Editing a minibinder against 4a-hydroxytetrahydrobiopterin dehydratase

The target was 4a-hydroxytetrahydrobiopterin dehydratase from Deinococcaceae, possibly one domain of the full protein. Its site comprised the exposed face of a helix, the stretch leading into it and the nearby C-terminus. Every structure and binding effect described here was computed rather than measured.

Target sequence: MTLTHQEIQDQLPSGWTGSVSGISRDFTFESYEAGVAFAVHLALMAQRANHHPDTLTIGWKTVRVTYTTHSEGGVTGRDIAAARKVNTVIP

Starting binder sequence: SITRKKLKKAMLKLVDFVIKFLASGGKPLNKEEKEFVEELEEEIDEVEEAIEKESEEEKKKLKKAFNLTKGMFEELEEYIEENQ

Predicted starting complex, target first:
Amino acid sequence: MTLTHQEIQDQLPSGWTGSVSGISRDFTFESYEAGVAFAVHLALMAQRANHHPDTLTIGWKTVRVTYTTHSEGGVTGRDIAAARKVNTVIP
Amino acid sequence: SITRKKLKKAMLKLVDFVIKFLASGGKPLNKEEKEFVEELEEEIDEVEEAIEKESEEEKKKLKKAFNLTKGMFEELEEYIEENQ
Repeated sequence: MTLTHQEIQDQLPSGWTGSVSGISRDFTFESYEAGVAFAVHLALMAQRANHHPDTLTIGWKTVRVTYTTHSEGGVTGRDIAAARKVNTVIP
Repeated sequence: SITRKKLKKAMLKLVDFVIKFLASGGKPLNKEEKEFVEELEEEIDEVEEAIEKESEEEKKKLKKAFNLTKGMFEELEEYIEENQ
């Protein structure tokens, strides 16, 4: 169920980093409110997919997104799929 | 600019609605909520038209924020259709 380090490295989408404990990406925006909107969009996606970020952090014109699957104790294919979908939100 | 203000207004209205929708657990929309979403879609379309009338430099800046707003609206519509 959980992915090995090598499987994660082979499947990580563009811009994402991490390994067996979790994966993450930082995003930057032209305004604070754009980052808020992005974070809210991701929350909506998470509810729709029934798979949620481990953390979703809004900073100054930045958002950091992390995924892991707590029930499995590591990163799974669901985390990879979620990261890929997040990448489609930013044109 | 007036266009920039319209975009920000539409984006914040959408954010507010999505937060409330999520807080409700994604419940089916009542009549008033459906009308609000339809009106917001029209407002977003009007912003898109206004952006196309801006200078190329301003259009480039506005398009990035607009695409974020439009994408979130489309995500909301799909969620509503799945649960209505």

The 84-residue binder laid its first and third helices along the target helix, from Glu33 to Arg48. Each mutant was made from the running best, initially this design, and compared with it.

The first mutant combined E75Y and Y79Q in the third helix. Binder Glu75 had hydrogen-bonded to target His41 and formed a salt bridge with Arg48, while binder Tyr79 lay against Leu44, Gln47 and Arg48. If both edits were made, binding was likely to be far poorer. The mutant could not be placed reliably, perhaps because it gave up a charge pair and a broad aromatic contact together.

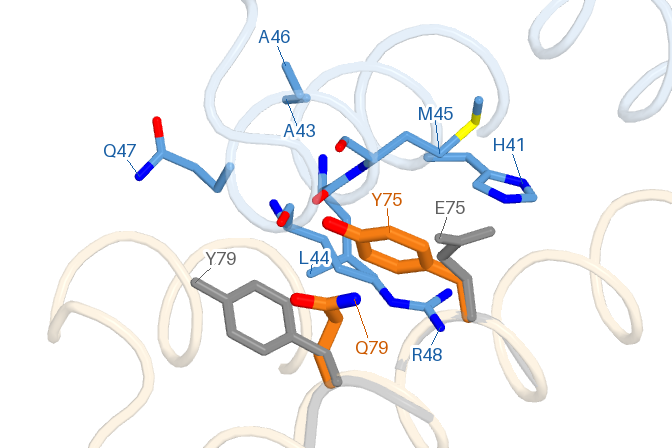
E75Y and Y79Q, laid onto the earlier pose near target His41, Leu44, Gln47 and Arg48, with old side chains gray, new ones orange and target residues blue. In every panel, a dashed line is a polar contact in that particular model; the text counts only contacts that most of the models share.

Next came V15I, M72S and E75V. Binder Val15 had touched target Ala37, Met72 had covered Ala37, Val40 and His41, and Glu75 had held His41 and Arg48. Carrying these edits, the binder was probably far weaker than the running best. No dependable complex emerged. Serine may have left a hollow at the centre, and valine could not keep the glutamate's polar bonds.

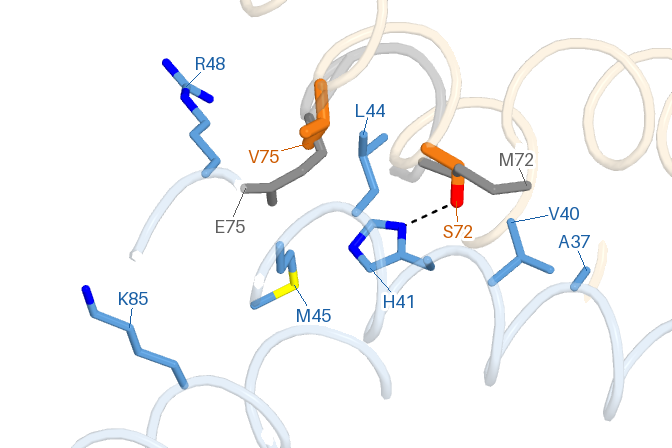
E75V and M72S beside target Ala37, Val40, His41 and Arg48.

A65T and M72F changed binder Ala65, which had no consistent partner, and Met72, over target Ala37, Val40 and His41. For this binder, the pair was predicted to help binding, and it became the running best. Phe72 covered the same residues, Thr65 grazed Glu30, and binder Leu68 gained target Ile90. A rigid ring plausibly filled the hydrophobic centre better, though the edits were not separated.

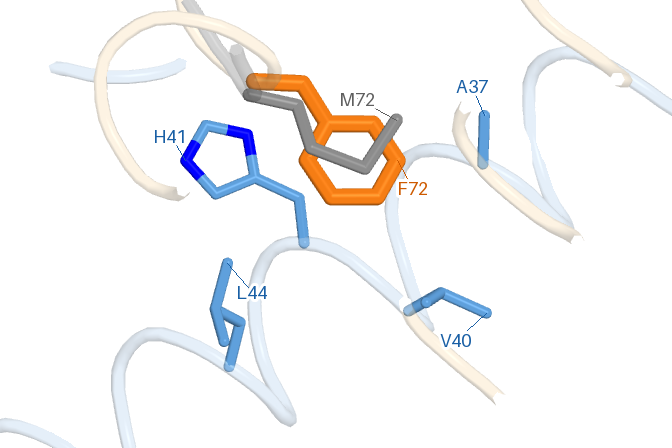
M72F against target Ala37, Val40, His41 and Leu44.

F21V, L68K and F72H altered binder Phe21, on target Leu44; Leu68, against Phe29, Val89 and Ile90; and the central Phe72. If all three were made, binding was likely to be much poorer. The binder's position became uncertain, presumably because hydrophobic contacts were shrunk or made polar across the interface.

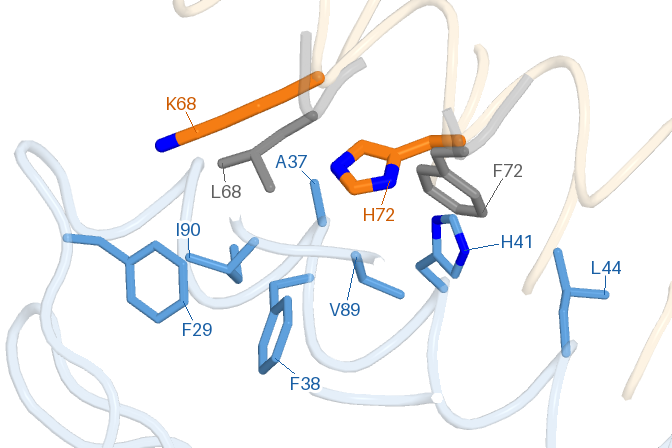
F72H and L68K among target Phe29, Ala37, His41, Val89 and Ile90.

Another mutant joined I19F, L68K and E82V. Binder Ile19 had rested on target Val40, Leu68 had sat by Phe29, Val89 and Ile90, and Glu82 had paired with Arg48. With these edits, the binder was probably much weaker. Phe19 and Lys68 only brushed the target, and Val82 lost the salt bridge. Lysine seemed ill suited to that nonpolar patch, but any of the edits could have contributed.

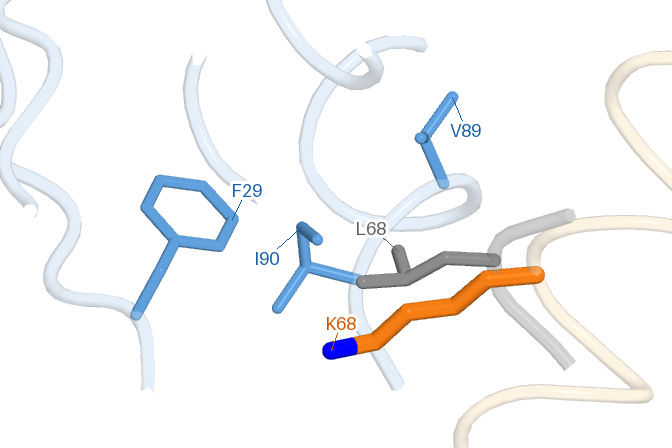
L68K near target Phe29, Val89 and Ile90.

V15I was then tested alone, at the first-helix valine touching target Ala37. The edit was predicted to be binding-neutral and was not kept. Ile15 also reached target Val36, while binder Leu68 lost Ile90. There was apparently room for another methyl group, but no net reward.

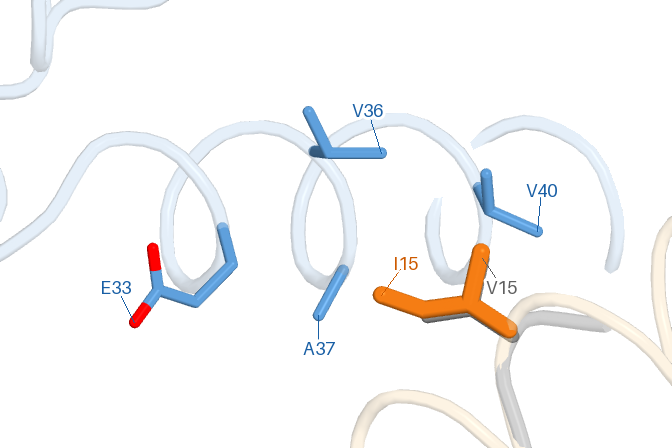
V15I beside target Val36 and Ala37.

G71S changed a third-helix glycine that had only skimmed target His41. If this edit was made, binding was likely to be better, and the mutant became the running best. Ser71 lightly touched His41 and Val89, and binder Lys64 gained target Pro91. Such modest contacts hardly explained the gain; replacing a flexible glycine may also have steadied the helix.

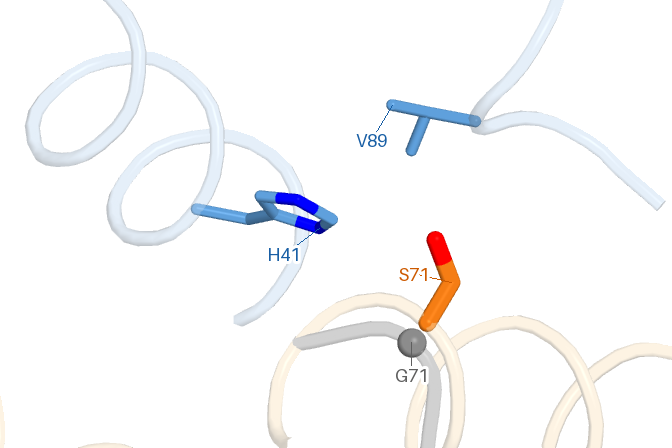
G71S near target His41 and Val89.

K31E, N67F and E75T followed. Binder Lys31, in the second helix, had no regular partner, Asn67 touched target Pro91, and Glu75 engaged His41, Leu44, Met45 and Arg48. Carrying these edits, the binder was probably far stronger, and all three went forward. Glu31 stayed off the interface, Phe67 lay against Ile90 and Pro91, and Thr75 kept the His41 hydrogen bond and Leu44 contact without the salt bridge. Binder Ser71 now hydrogen-bonded to the backbone of target Val89. A closer fit to the target's C-terminus could explain the gain, though no single edit could be credited.

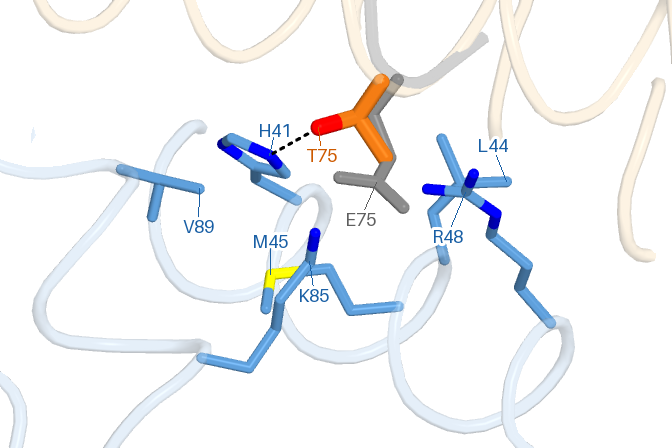
E75T among target His41, Leu44, Met45 and Arg48.

L22Q replaced the first-helix leucine lying against target Ala43, Leu44 and Gln47. For this binder, it was predicted to hinder binding. Gln22 added hydrogen bonds to Gln47 and the Ala43 backbone, but binder Ile19 lost Val40 and Phe72 lost Leu44. Exposed hydrogen bonds compete with water, and these probably did not repay the looser packing.

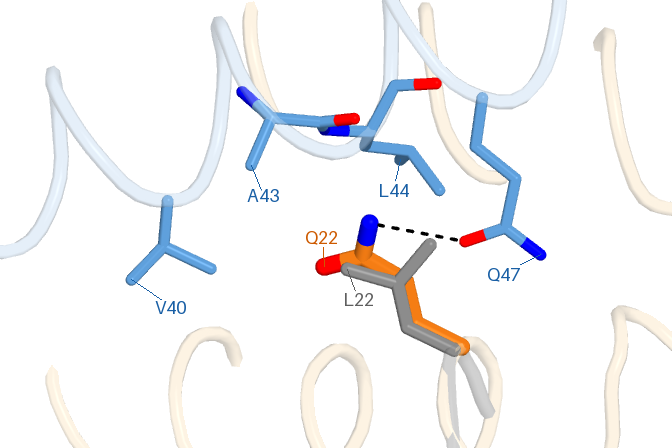
L22Q beside target Ala43, Leu44 and Gln47.

I19N changed the binder isoleucine resting on target Val40. If it was made, binding was likely to be far poorer. Asn19 scarcely reached the valine. A polar amide makes a poor cover for methyl groups, so this small hydrophobic contact seemed to matter considerably.

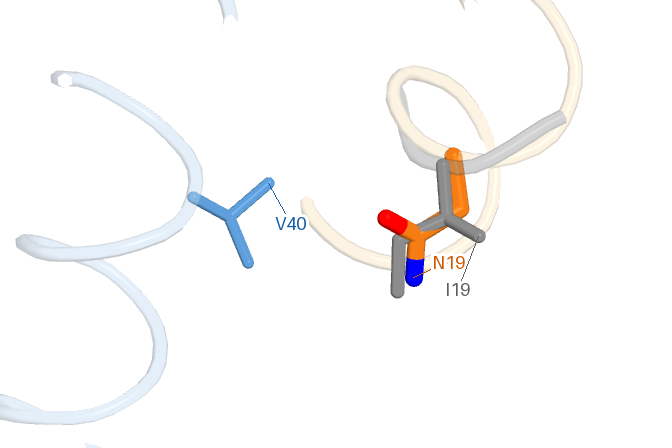
I19N next to target Val40.

V18L and E78I altered binder Val18, against target Val40 and Leu44, and Glu78, salt-bridged to Arg48. Carrying both, the binder was probably much weaker. The new residues kept those neighbours, but the salt bridge vanished and binder Met11, Ile19 and Phe21 each lost contact with a target residue. Leucine may have wedged the first helix away, compounding the lost charge.

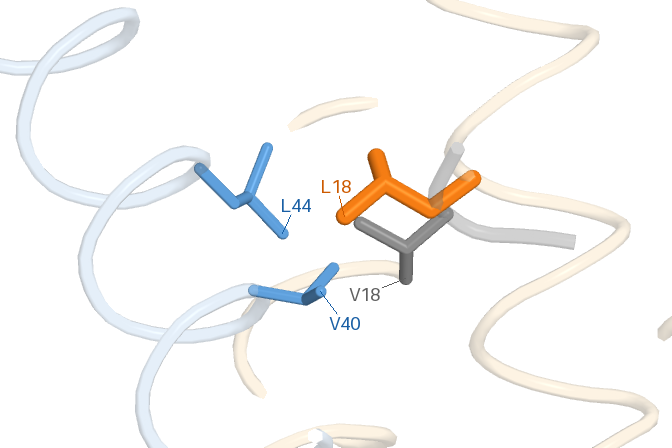
V18L against target Val40 and Leu44.

V18T changed the same valine between target Val40 and Leu44. The edit was predicted to leave binding about the same and was not kept. Thr18 retained both contacts. Threonine has nearly valine's branched shape, suggesting that fit mattered more here than strict hydrophobicity.

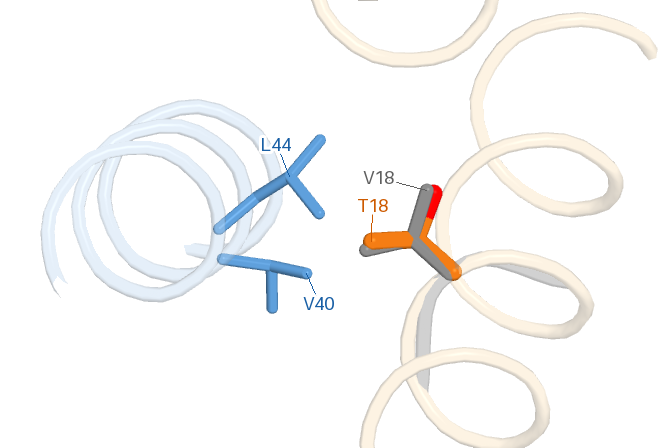
V18T against target Val40 and Leu44.

V18S, S71D and E78Q came together. Binder Val18 had touched target Val40 and Leu44, Ser71 had bonded to the Val89 backbone, and Glu78 had paired with Arg48. With all three made, binding was likely to be far poorer. Ser18 lost Val40, Asp71 lay against His41 without the backbone bond, and Gln78 touched Arg48 with no charge to offer. Each loss was a plausible contributor.

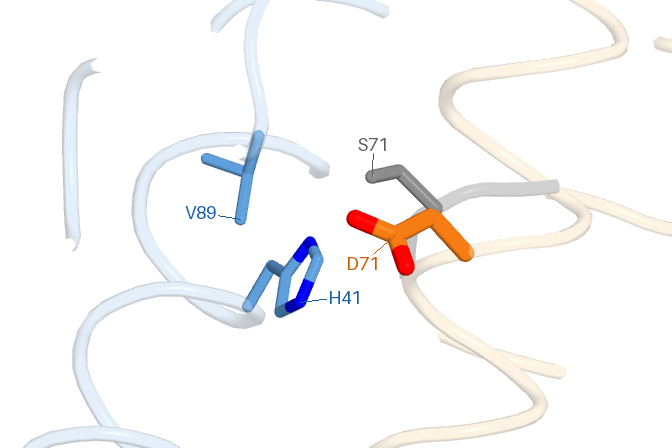
S71D near target His41 and Val89.

L22A and Y79S shortened binder Leu22 and Tyr79, which shared target Leu44 and Gln47 and also reached Ala43 and Arg48, respectively. Carrying the pair, the binder was probably far weaker. Ala22 made no lasting contact, Ser79 only hydrogen-bonded to Arg48, and binder Phe21 and Phe72 lost Leu44. The hydrophobic cluster around that leucine appeared to come apart.

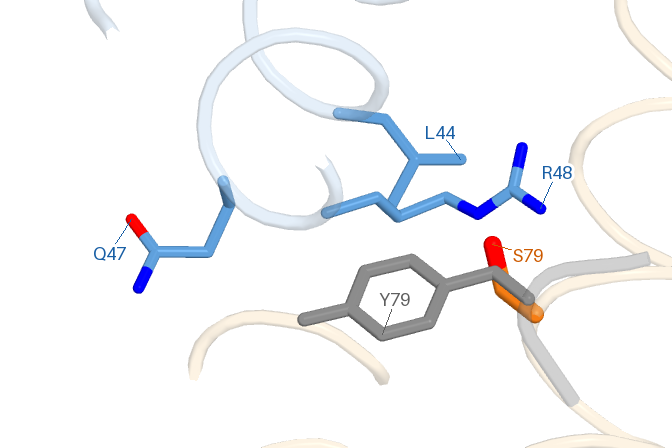
Y79S beside target Leu44, Gln47 and Arg48.

M11I replaced the first-helix methionine spanning target Glu33, Ala34 and Ala37. For this binder, it was predicted to be binding-neutral, and the running best stood. Ile11 touched only Glu33, and binder Lys8 lost its salt bridge to that residue. This end of the interface apparently contributed little.

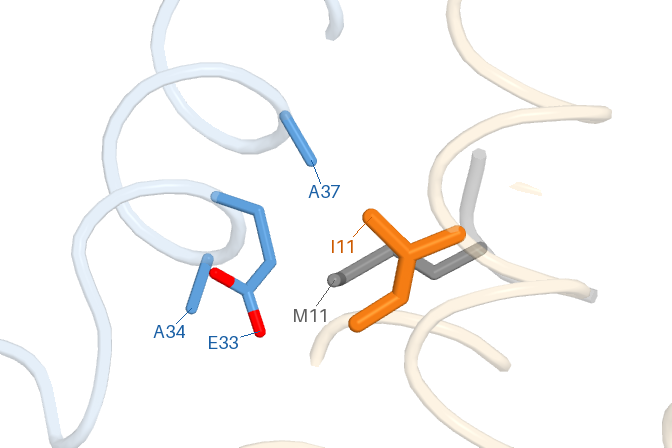
M11I near target Glu33, Ala34 and Ala37.

S71H and Y79F changed binder Ser71, bonded to the target's Val89 backbone, and Tyr79, against Leu44, Gln47 and Arg48. If both were made, binding was likely to be much poorer. Phe79 kept the tyrosine's contacts, while His71 pressed against His41 and Val89 and bonded to the Thr88 backbone instead. Crowding at position 71 seemed the likelier cause, though the missing tyrosine hydroxyl could not be excluded.

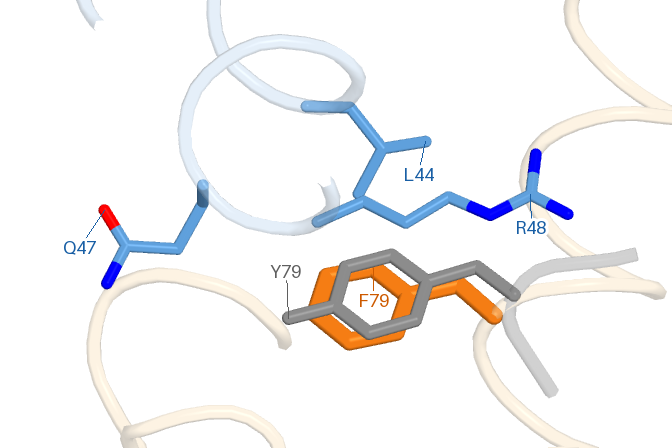
Y79F against target Leu44, Gln47 and Arg48.

F72W enlarged the binder's central ring, which covered target Ala37, Val40, His41 and Leu44. Carrying it, the binder was probably far weaker than the running best. No convincing bound arrangement was found, suggesting that a space that accommodated methionine or phenylalanine was too tight for an indole.

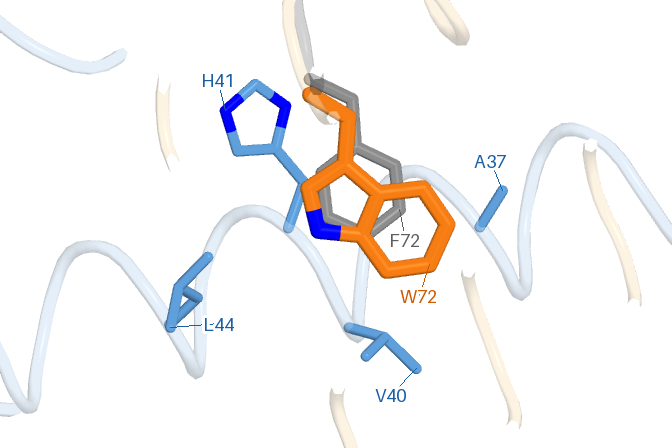
F72W among target Ala37, Val40, His41 and Leu44.

K64H and T75G altered binder Lys64, which touched target Pro91 and bonded to the Thr28 backbone, and Thr75, on His41 and Leu44. Together they were predicted to hinder binding greatly. His64 kept only Pro91, Gly75 lost the His41 hydrogen bond, and binder Ser71 lost its bond to Val89. Glycine may have both left a gap and loosened the helix.

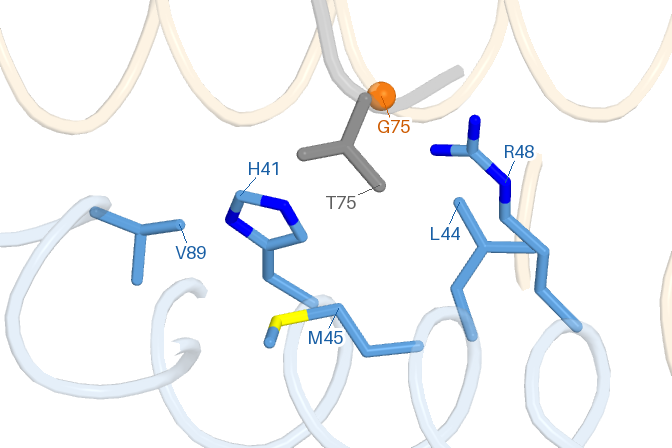
T75G near target His41, Leu44 and Arg48.

I19S and T75N changed binder Ile19, on target Val40, and Thr75, bonded to His41. If these edits were made, binding was likely to be far poorer. Asn75 bonded to both His41 and Arg48, but Ser19 merely grazed Val40, and binder Ser71 and Phe72 lost Val89 and Leu44, respectively. Given I19N, a polar residue at 19 might have been enough to explain the drop.

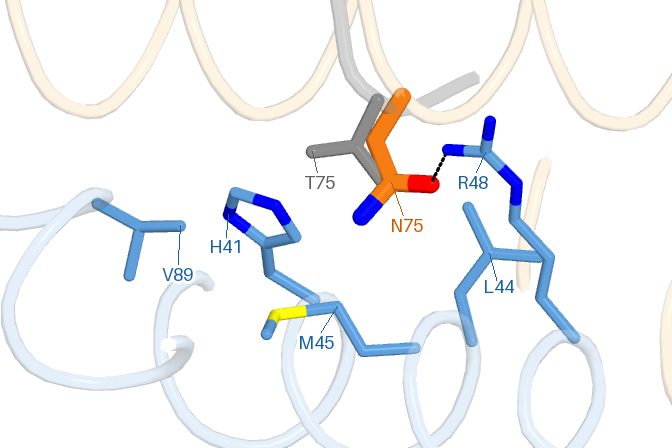
T75N beside target His41, Leu44 and Arg48.

The best design overall carried K31E, A65T, N67F, G71S, M72F and E75T. Its interface was modelled with confidence, and it was predicted to bind far better than the start.

Final binder sequence: SITRKKLKKAMLKLVDFVIKFLASGGKPLNEEEKEFVEELEEEIDEVEEAIEKESEEEKKKLKKTFFLTKSFFETLEEYIEENQ

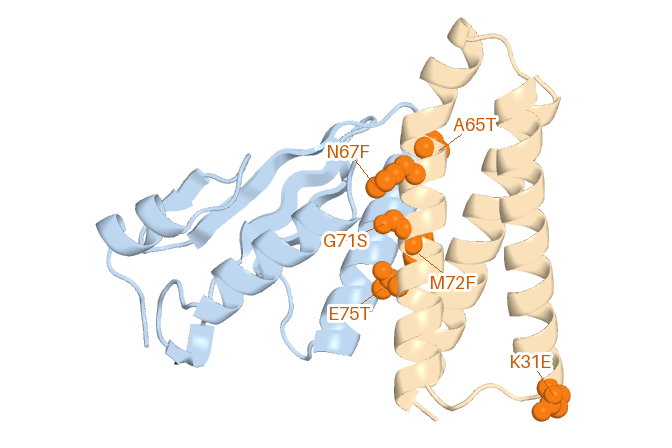
The final complex, with the target pale blue, the binder pale orange and side chains that differ from the start as orange spheres.

Against this target, the predictions favored close hydrophobic cover of Ala37, Val40 and Leu44. On the binder, that meant phenylalanine at 72, isoleucine at 19, leucine at 22 and a small branched residue at 18, with Phe21 and Tyr79 completing the cluster. At the target's C-terminus, they favored a design with binder Phe67 and Leu68 on the nonpolar surface and a small serine at 71 bonding to the Val89 backbone. Binder Thr75 suited target His41, and Glu78 and Glu82 complemented Arg48, though the evidence for positions 21, 67, 68, 75, 78, 79 and 82 came only from combined edits. Binder positions 11 and 15 tolerated isoleucine. The predictions argued against tryptophan at 72, polar residues at 19 or 22 and, less certainly, lysine at 68, bulk or charge at 71, and trading hydrophobic packing for extra hydrogen bonds.